# Strand and helix contacts on a bacterial amino acid-binding protein

An aspartate marks the end of an exposed β-strand on the target, a bacterial amino acid-binding protein. A 63-residue minibinder pairs its second strand with this edge and lays its first helix against a neighbouring target helix. All structures and binding effects here are inferred by computation, not observed.

Target sequence: MKIYQLSVFLENRPGALVEPIRLLAAAEINLDVIVLVDSTEFGILRLIIRDWRCALDLLQSAGCAVNVVELVAVGAVDEPGGLARVLEAIEPAGVNVEYMFGFGRAQGGAAALMLRFDDPDRALAALANAQIDILSIDDLLPQED

Starting binder: EIEVDVFEKNGKIIMVVEFQKNDEKKLIQIAELMEKFIKNPELKKNPEKMKKLFKEEVEEIEQ

Predicted starting complex, target first:
């Protein structure tokens, strides 16, 4: 079970970051997580959105440079040794972690670690075999209201 | 309630914002604030200072 992230490549101009957010907000698309990654060459806006297919279509239609990235979310990493268990579980599969970031919510979800793998399907199999808690989008994002 | 973090990894500044509720005005205000902060070269040299200031301004937006 994968989490889908949109990666929007930002032009180096005023309003480049705000424009995609304004489009999503105006279309009433729920936006739960924004991650901005800034480099010396350009910025990347990473978005986690429940209705990511609608968001993708909207942003592409508006001319944004956007890609879909597959992530895996794992729970129970806030305990001592939790991250180590995840890394040990995937080691035999030989997958690389491209990046990871924490994702914690006060309600509706457990503390979570988001990981991008070079081979997410193989990583999911290894994590399942190790009985690591794999989280769905419903586990990560609030559903009430 | 809006949770924020700012840190540096592999020479890149990373800003994270998590929303529990979507509010169009607040989303736009946060996006504008993120752009303002990332365009400030002095702040980019000090991610811990950027985090502190960003968090303070986000808290003002929340009220």
């Amino acid at each position: 079970m994968k989490i889908y992230q949109l990666s929007v490549f930002l032009e180096n101009r005023p309003g480049a970051l705000v424009e995609p957010i304004r489009l999503l907000a105006a279309a009433e698309i729920n936006l739960d997580v924004i991650v901005l990654v800034d480099s010396t060459e350009f910025g990347i806006l990473r978005l986690i959105i429940r209705d990511w297919r609608c968001a993708l279509d909207l942003l592409q239609s508006a001319g944004c440079a956007v890609n879909v990235v597959e992530l895996v979310a794992v729970g129970a990493v806030d305990e001592p040794g939790g991250l180590a268990r995840v890394l040990e579980a995937i080691e035999p599969a030989g997958v690389n972690v491209e990046y990871m970031f924490g994702f914690g919510r006060a309600q509706g979800g457990a503390a979570a670690l988001m990981l991008r793998f070079d081979d997410p399907d193989r990583a999911l199999a290894a994590l399942a075999n190790a009985q690591i808690d794999i989280l769905s989008i419903d586990d990560l994002l609030p559903q009430e209201d | 309630e809006i949770e924020v973090d700012v840190f540096e990894k592999n020479g890149k500044i990373i800003m994270v914002v998590e929303f529990q509720k979507n509010d169009e005005k607040k989303l736009i205000q946060i996006a504008e604030l993120m752009e303002k902060f990332i365009k400030n070269p002095e702040l980019k040299k000090n991610p811990e200072k950027m985090k502190k200031l960003f968090k303070e301004e986000v808290e003002e937006i929340e009220q």

Each mutant is compared with the baseline, the best design up to that point. Substitutions are always in the binder.

## The paired strand and the start of the first helix

Binder Glu18, on the paired strand, rests against target Val33 and Phe103. Does p.Glu18Gln help or hurt?

It helps, by prediction, and joins the baseline. Gln18 keeps Val33 but leaves Phe103, and binder Glu35 loses a hydrogen bond to the target Leu17 backbone. The contacts do not explain the gain, though shedding a negative charge near target Asp32 might.

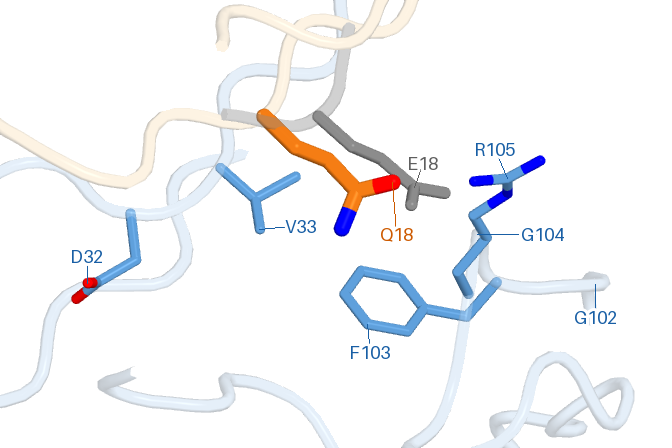
Close-up of p.Glu18Gln near target Asp32, Val33 and Phe103, with the old side chain gray, the new one orange and target residues blue. Throughout, dashed lines are the polar contacts of just the one model drawn; the discussion ignores those that don't recur across predictions.

Binder Asn22 touches target Asn30 and Leu31, hydrogen-bonding to the Leu31 backbone, while binder Glu24 touches target Ala25. Could p.Asn22Leu+p.Glu24Lys boost binding?

No, the prediction is weaker binding. Lys24 keeps Ala25 and forms a salt bridge with target Glu28, but Leu22 makes no lasting contact. Losing the asparagine's hydrogen bond may outweigh the new bridge, although either substitution could be responsible.

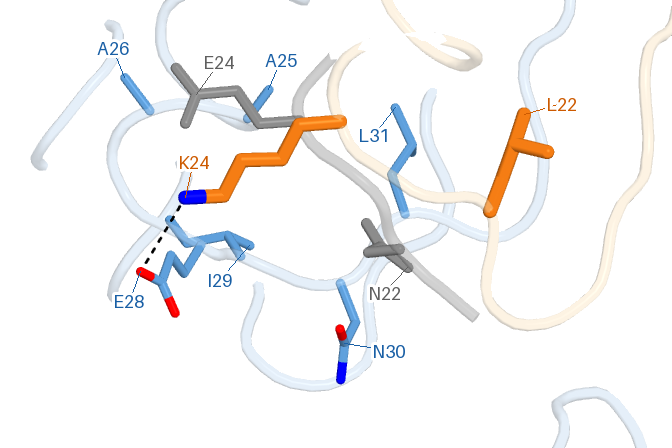
The p.Asn22Leu+p.Glu24Lys mutant beside target Ala25, Glu28, Asn30 and Leu31.

Suppose only binder Glu24, with its contact to target Ala25, is replaced. Would p.Glu24Gln be an upgrade?

No, it is a computed downgrade. Gln24 hydrogen-bonds to the Ala25 backbone and also touches target Glu28. These added contacts leave the decline unexplained.

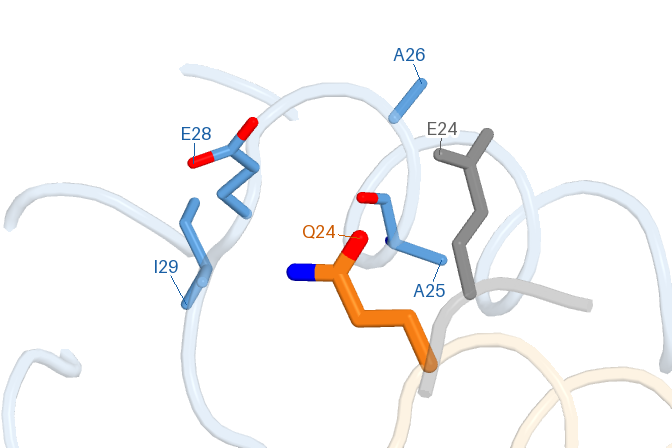
The p.Glu24Gln substitution near target Ala25 and Glu28.

## The helical face and the end of the target strand

Binder Met34 reaches from the first helix to target Ile34. Does the p.Met34Ile mutant retain less affinity than the baseline?

Yes, far less is predicted. The isoleucine touches target Ile34 and Leu36, but the binder loses contacts from Met15 to target Leu36 and from Asn22 to target Leu31, along with the salt bridge from Glu32 to target Arg22. A stiff, β-branched side chain probably fits this space less well than flexible methionine, unsettling its neighbours.

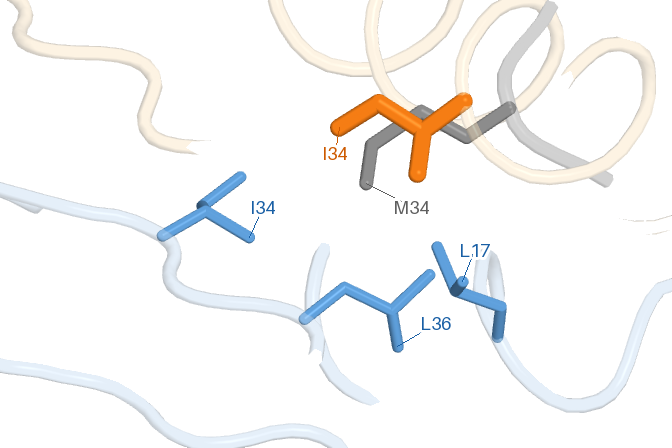
The p.Met34Ile substitution among target Leu17, Ile34 and Leu36.

Binder Ala31 nestles against target Val18 and Ile21. Does p.Ala31Arg help or hurt?

It hurts badly in the prediction, and no reliable bound arrangement emerges. A long, charged side chain probably cannot fit where a methyl group meets these hydrophobic residues.

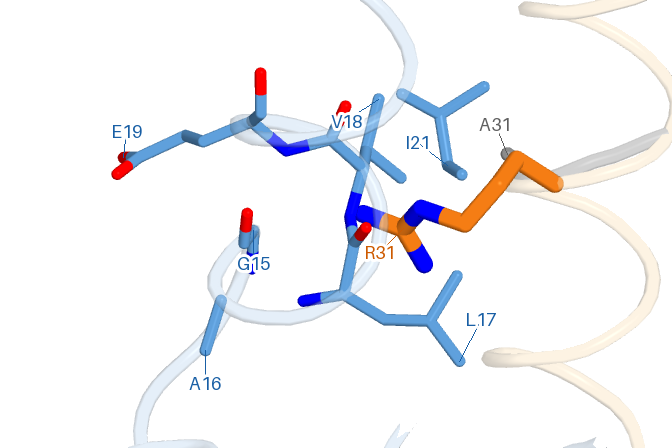
The p.Ala31Arg mutant overlaid on the earlier design's pose, near target Val18 and Ile21.

Binder Lys44, in the second helix, forms a salt bridge with target Asp38. Could p.Lys44Arg strengthen binding?

Yes, stronger binding is predicted, and Arg44 is carried forward. It keeps the bridge and adds a hydrogen bond to the Asp38 backbone, while binder Glu35 gains contact with target Val18. Arginine's broad guanidinium group plausibly engages side chain and backbone together more easily than lysine can.

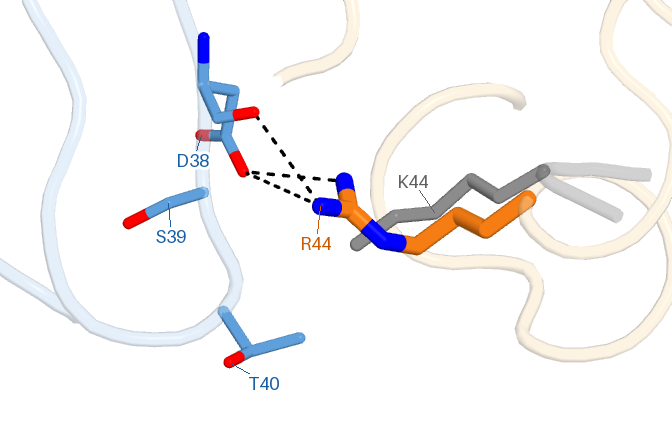
The p.Lys44Arg substitution beside target Asp38, Ser39 and Thr40.

## The margins of the interface

Binder Glu1 and Gln20 have no regular target partner, Lys9 grazes target Met100, and Ile28 lies against target Arg22 and Ala25. Would swapping in p.Glu1Ser+p.Lys9Glu+p.Gln20Gly+p.Ile28Val be an upgrade?

Yes, a predicted upgrade, and all four enter the baseline. Val28 keeps only Arg22, and the other new residues make no sustained contact. Binder Phe19 takes over from Asn22 in packing against target Leu31. The contacts offer no clear cause, and no single substitution can take the credit.

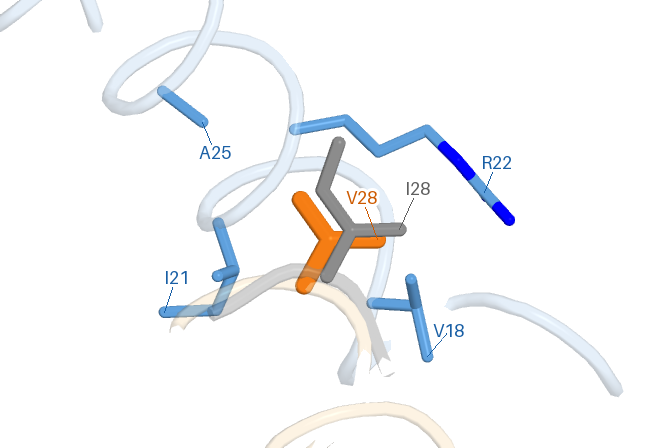
The p.Ile28Val substitution facing target Arg22 and Ala25.

Binder Gln63 ends the chain without a stable target contact. Does the p.Gln63Asn mutant retain less affinity?

No, its predicted affinity is about the same, so the baseline stands. Binder Lys12 picks up target Phe42, but Asn63 itself stays clear of the target, which probably explains the indifference.

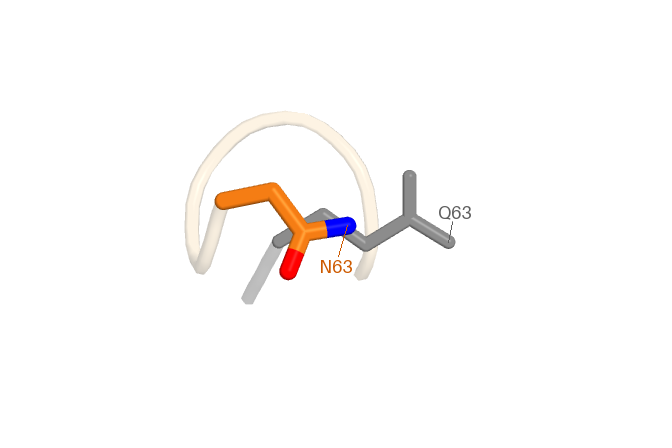
The p.Gln63Asn substitution, with no target residue close enough to draw.

Binder Glu3, in the first strand, has no consistent target contact, while Ile13 pairs backbone to backbone with target Asp38. Does p.Glu3Pro+p.Ile13Tyr help or hurt?

The pair is computed to hurt. Tyr13 preserves the pairing, and Pro3 just brushes target Ala106. Proline lacks an amide hydrogen and may disturb the binder's own sheet, but a cost from tyrosine cannot be excluded.

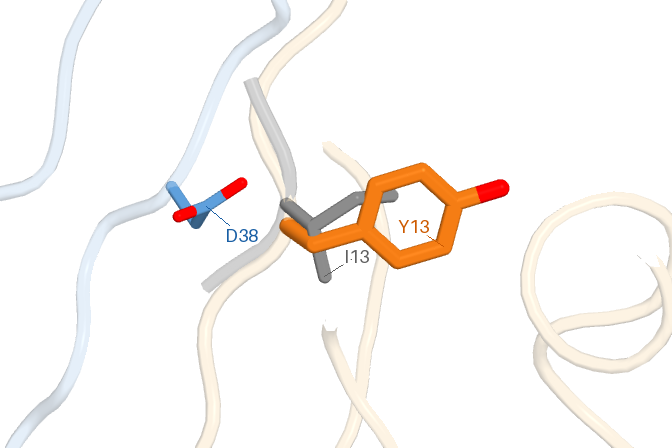
The p.Ile13Tyr substitution opposite target Asp38.

## Along the first helix and the adjoining strand

Binder Glu24 now only skims target Asn30, and binder Met34 still meets target Ile34. Could p.Glu24Tyr+p.Met34Lys boost binding?

No, predicted binding falls sharply, with no dependable placement of the binder. Putting lysine's charge into a hydrophobic contact is a likely cause, consistent with the earlier sensitivity of position 34, though the bulky tyrosine may contribute.

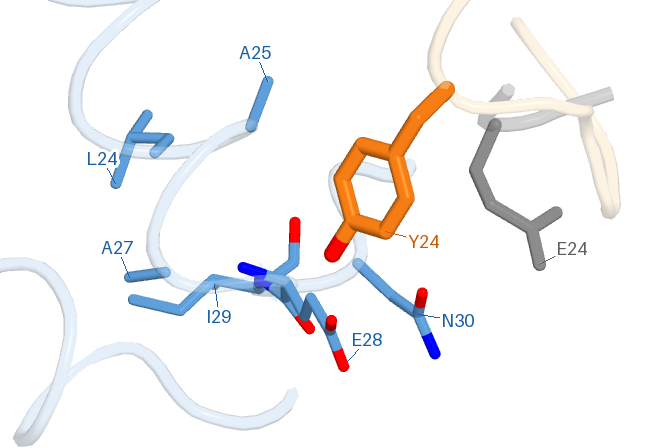
The p.Glu24Tyr substitution overlaid on the earlier design's pose, near target Ala25, Glu28 and Asn30.

Binder Val28 touches target Arg22, and binder Glu32 forms a salt bridge with that arginine while resting on target Val18. Suppose p.Val28Tyr+p.Glu32Asp is swapped in: is that an upgrade?

No, it is a large predicted downgrade. Tyr28 covers target Arg22 and Ala25, but Asp32 loses the bridge and hardly reaches Val18. Binder Glu35 also stops packing against target Gly15 and Leu17. Aspartate may be too short, or tyrosine may push the helices apart.

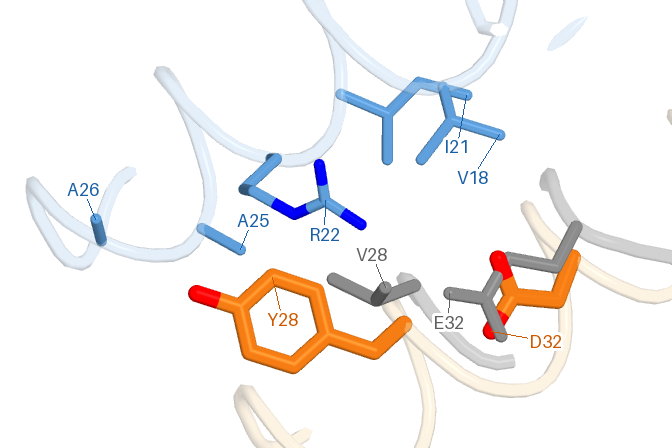
The p.Val28Tyr+p.Glu32Asp mutant facing target Val18, Arg22 and Ala25.

Binder Lys21 lightly touches target Pro142, Glu144 and Asp145. Binder Glu35 hydrogen-bonds to the target Gly15 backbone and sits against Gly15, Leu17 and Val18. Does the p.Lys21Met+p.Glu35Gly mutant retain less affinity?

Yes, much less by computation. Met21 has no lasting partner, Gly35 only grazes Leu17, and binder Glu32 loses its bridge to target Arg22. Glu35 appears to cap the start of the target helix, where backbone amides welcome a carboxylate. Glycine cannot do this, although removing a lysine near the target's acidic tail may also matter.

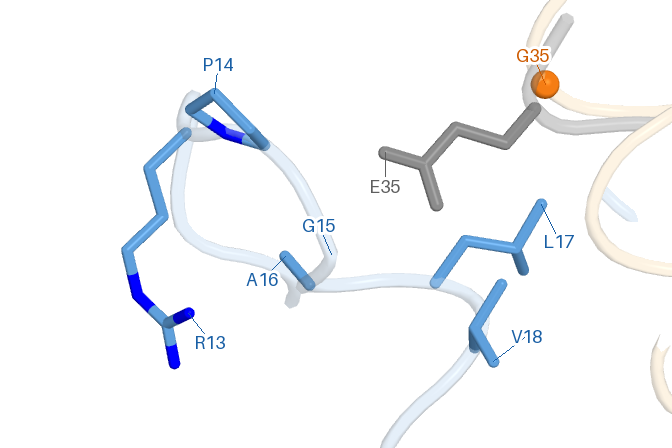
The p.Glu35Gly substitution near target Gly15, Leu17 and Val18.

Binder Val17 pairs through its backbone with target Ile34. Does p.Val17Ile help or hurt?

Neither, as modelled, and valine stays. The pairing survives, while nearby contacts are both gained and lost. Both residues suit a β-strand, and a backbone bond probably depends little on an extra carbon.

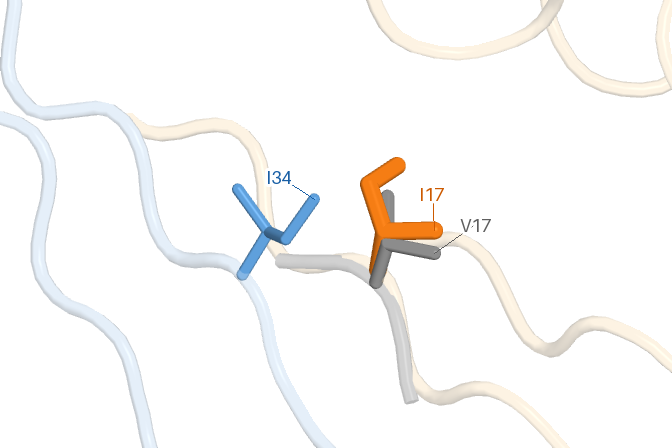
The p.Val17Ile substitution opposite target Ile34.

Binder Glu35 holds the target Gly15 backbone and lies against Leu17 and Val18. Could p.Glu35Phe alone boost binding?

No, binding is predicted to be much weaker. Phe35 touches only Leu17. New links form elsewhere, from binder Lys39 to target Asp38 and from binder Gln18 to the target Leu140 backbone, yet they do not compensate. Like glycine, phenylalanine has no side-chain hydrogen-bond acceptor, which supports a capping role for glutamate.

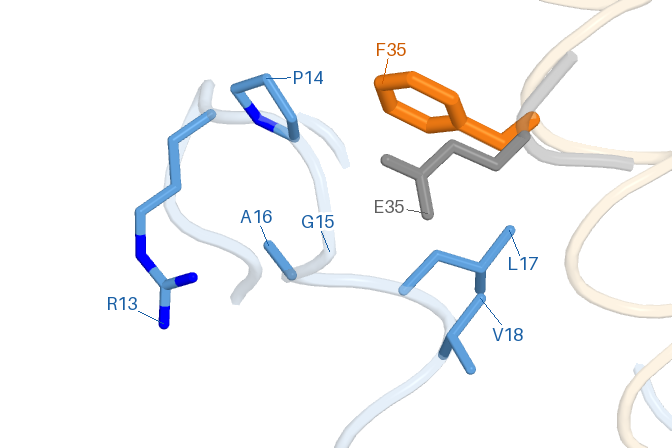
The p.Glu35Phe substitution beside target Gly15, Leu17 and Val18.

## Around the far end of the strand pair

Binder Phe19 packs against target Leu31 and Ile34 and pairs with the target Asp32 backbone. Binder Val28 and Glu32 engage target Arg22, Glu32 also touches target Val18, and binder Arg44 grips target Asp38. Would p.Phe19Met+p.Val28Arg+p.Glu32Lys+p.Arg44Lys be an upgrade?

No, the computed downgrade is severe. Met19 keeps only the backbone pairing, Arg28 and Lys32 scarcely touch the target, and Lys44 keeps its salt bridge without the backbone bond. Placing positive charges beside Arg22 probably causes repulsion, and lost aromatic packing may add to the cost, but the effects cannot be separated.

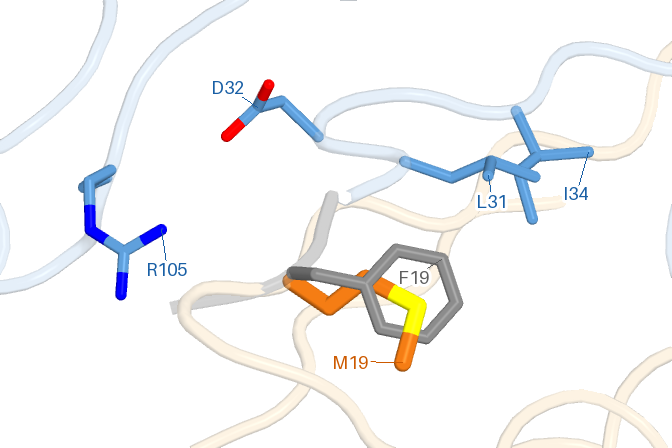
The p.Phe19Met substitution near target Leu31, Asp32 and Ile34.

Binder Phe7, in the first strand, has no regular target partner, and binder Glu24 barely reaches target Asn30. Does the p.Phe7Tyr+p.Glu24Gln mutant retain less affinity?

No, it is predicted to hold more and becomes the baseline. Tyr7 brushes target Phe101, while Gln24 packs against Asn30 and hydrogen-bonds to the target Leu31 backbone. Binder Lys12 and Lys21 gain target Phe42 and Glu144, respectively. Since p.Glu24Gln alone fared worse earlier, with different partners, the gain may reflect Tyr7, the intervening substitutions or their combination with Gln24.

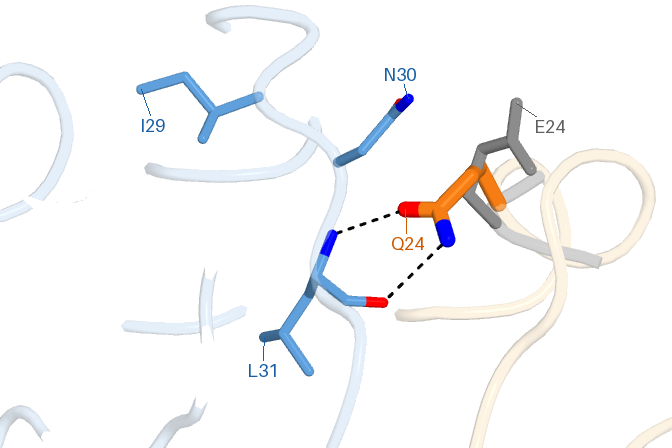
The p.Glu24Gln substitution beside target Ile29, Asn30 and Leu31.

Binder Gln18 now touches target Phe103 and hydrogen-bonds to the target Gly104 backbone, while binder Phe19 still covers target Leu31 and Ile34. Does p.Gln18Met+p.Phe19Arg help or hurt?

It hurts, according to the prediction. Met18 touches target Val33 and Phe103 but lacks the hydrogen bond. Arg19 keeps the backbone pairing with target Asp32 but, like Met19 before it, loses the hydrophobic packing. Either loss could explain the decline.

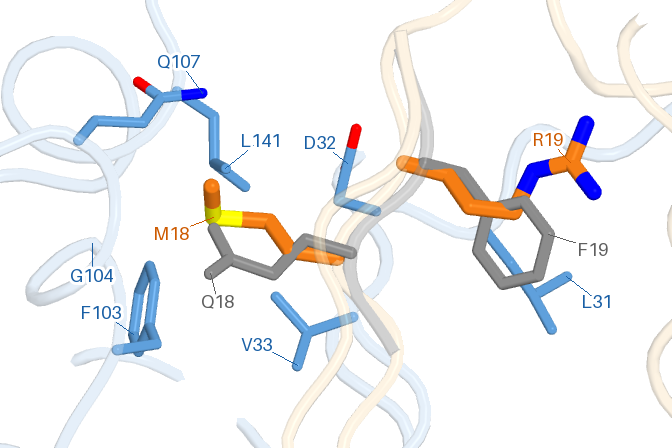
The p.Gln18Met+p.Phe19Arg mutant near target Leu31, Asp32, Phe103 and Gly104.

## What the target wants from a binder

The best design carries p.Glu1Ser+p.Phe7Tyr+p.Lys9Glu+p.Glu18Gln+p.Gln20Gly+p.Glu24Gln+p.Ile28Val+p.Lys44Arg. It is predicted to bind far better than the start, with a confidently modelled interface.

Final binder: SIEVDVYEENGKIIMVVQFGKNDQKKLVQIAELMEKFIKNPELRKNPEKMKKLFKEEVEEIEQ

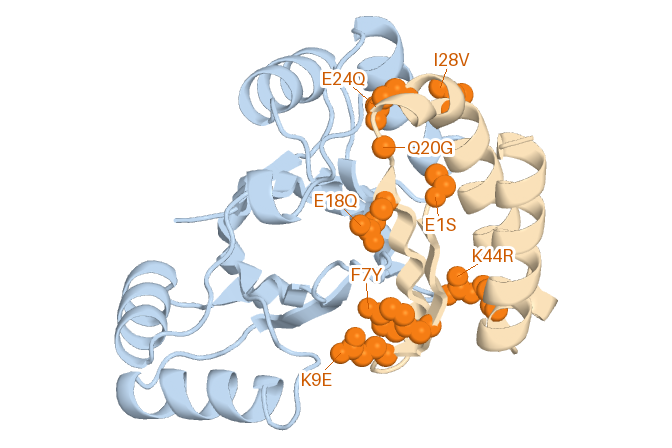
The whole final complex, with the target pale blue, the binder pale orange and side chains that differ from the start as orange spheres.

The predictions favor a strand whose residues 13, 15, 17 and 19 pair with the backbones of target Asp38, Leu36, Ile34 and Asp32. Valine and isoleucine serve about equally at binder position 17. Neutral glutamine is preferred to glutamate at 18, and Phe19 seems worth keeping over target Leu31 and Ile34, although it is never changed alone.

In the binder's helices, they favor small Ala31 against target Val18 and Ile21, flexible Met34 against target Ile34, Glu35 at the target Gly15 backbone, and Arg44 beside target Asp38. Combined substitutions also suggest keeping a modest aliphatic residue at 28 and glutamate at 32, facing target Arg22. The value of Gln24 appears to depend on its context.

The predictions argue against a large charged residue at binder position 31, β-branching or charge at 34, loss of the carboxylate at 35, and positive charges facing target Arg22.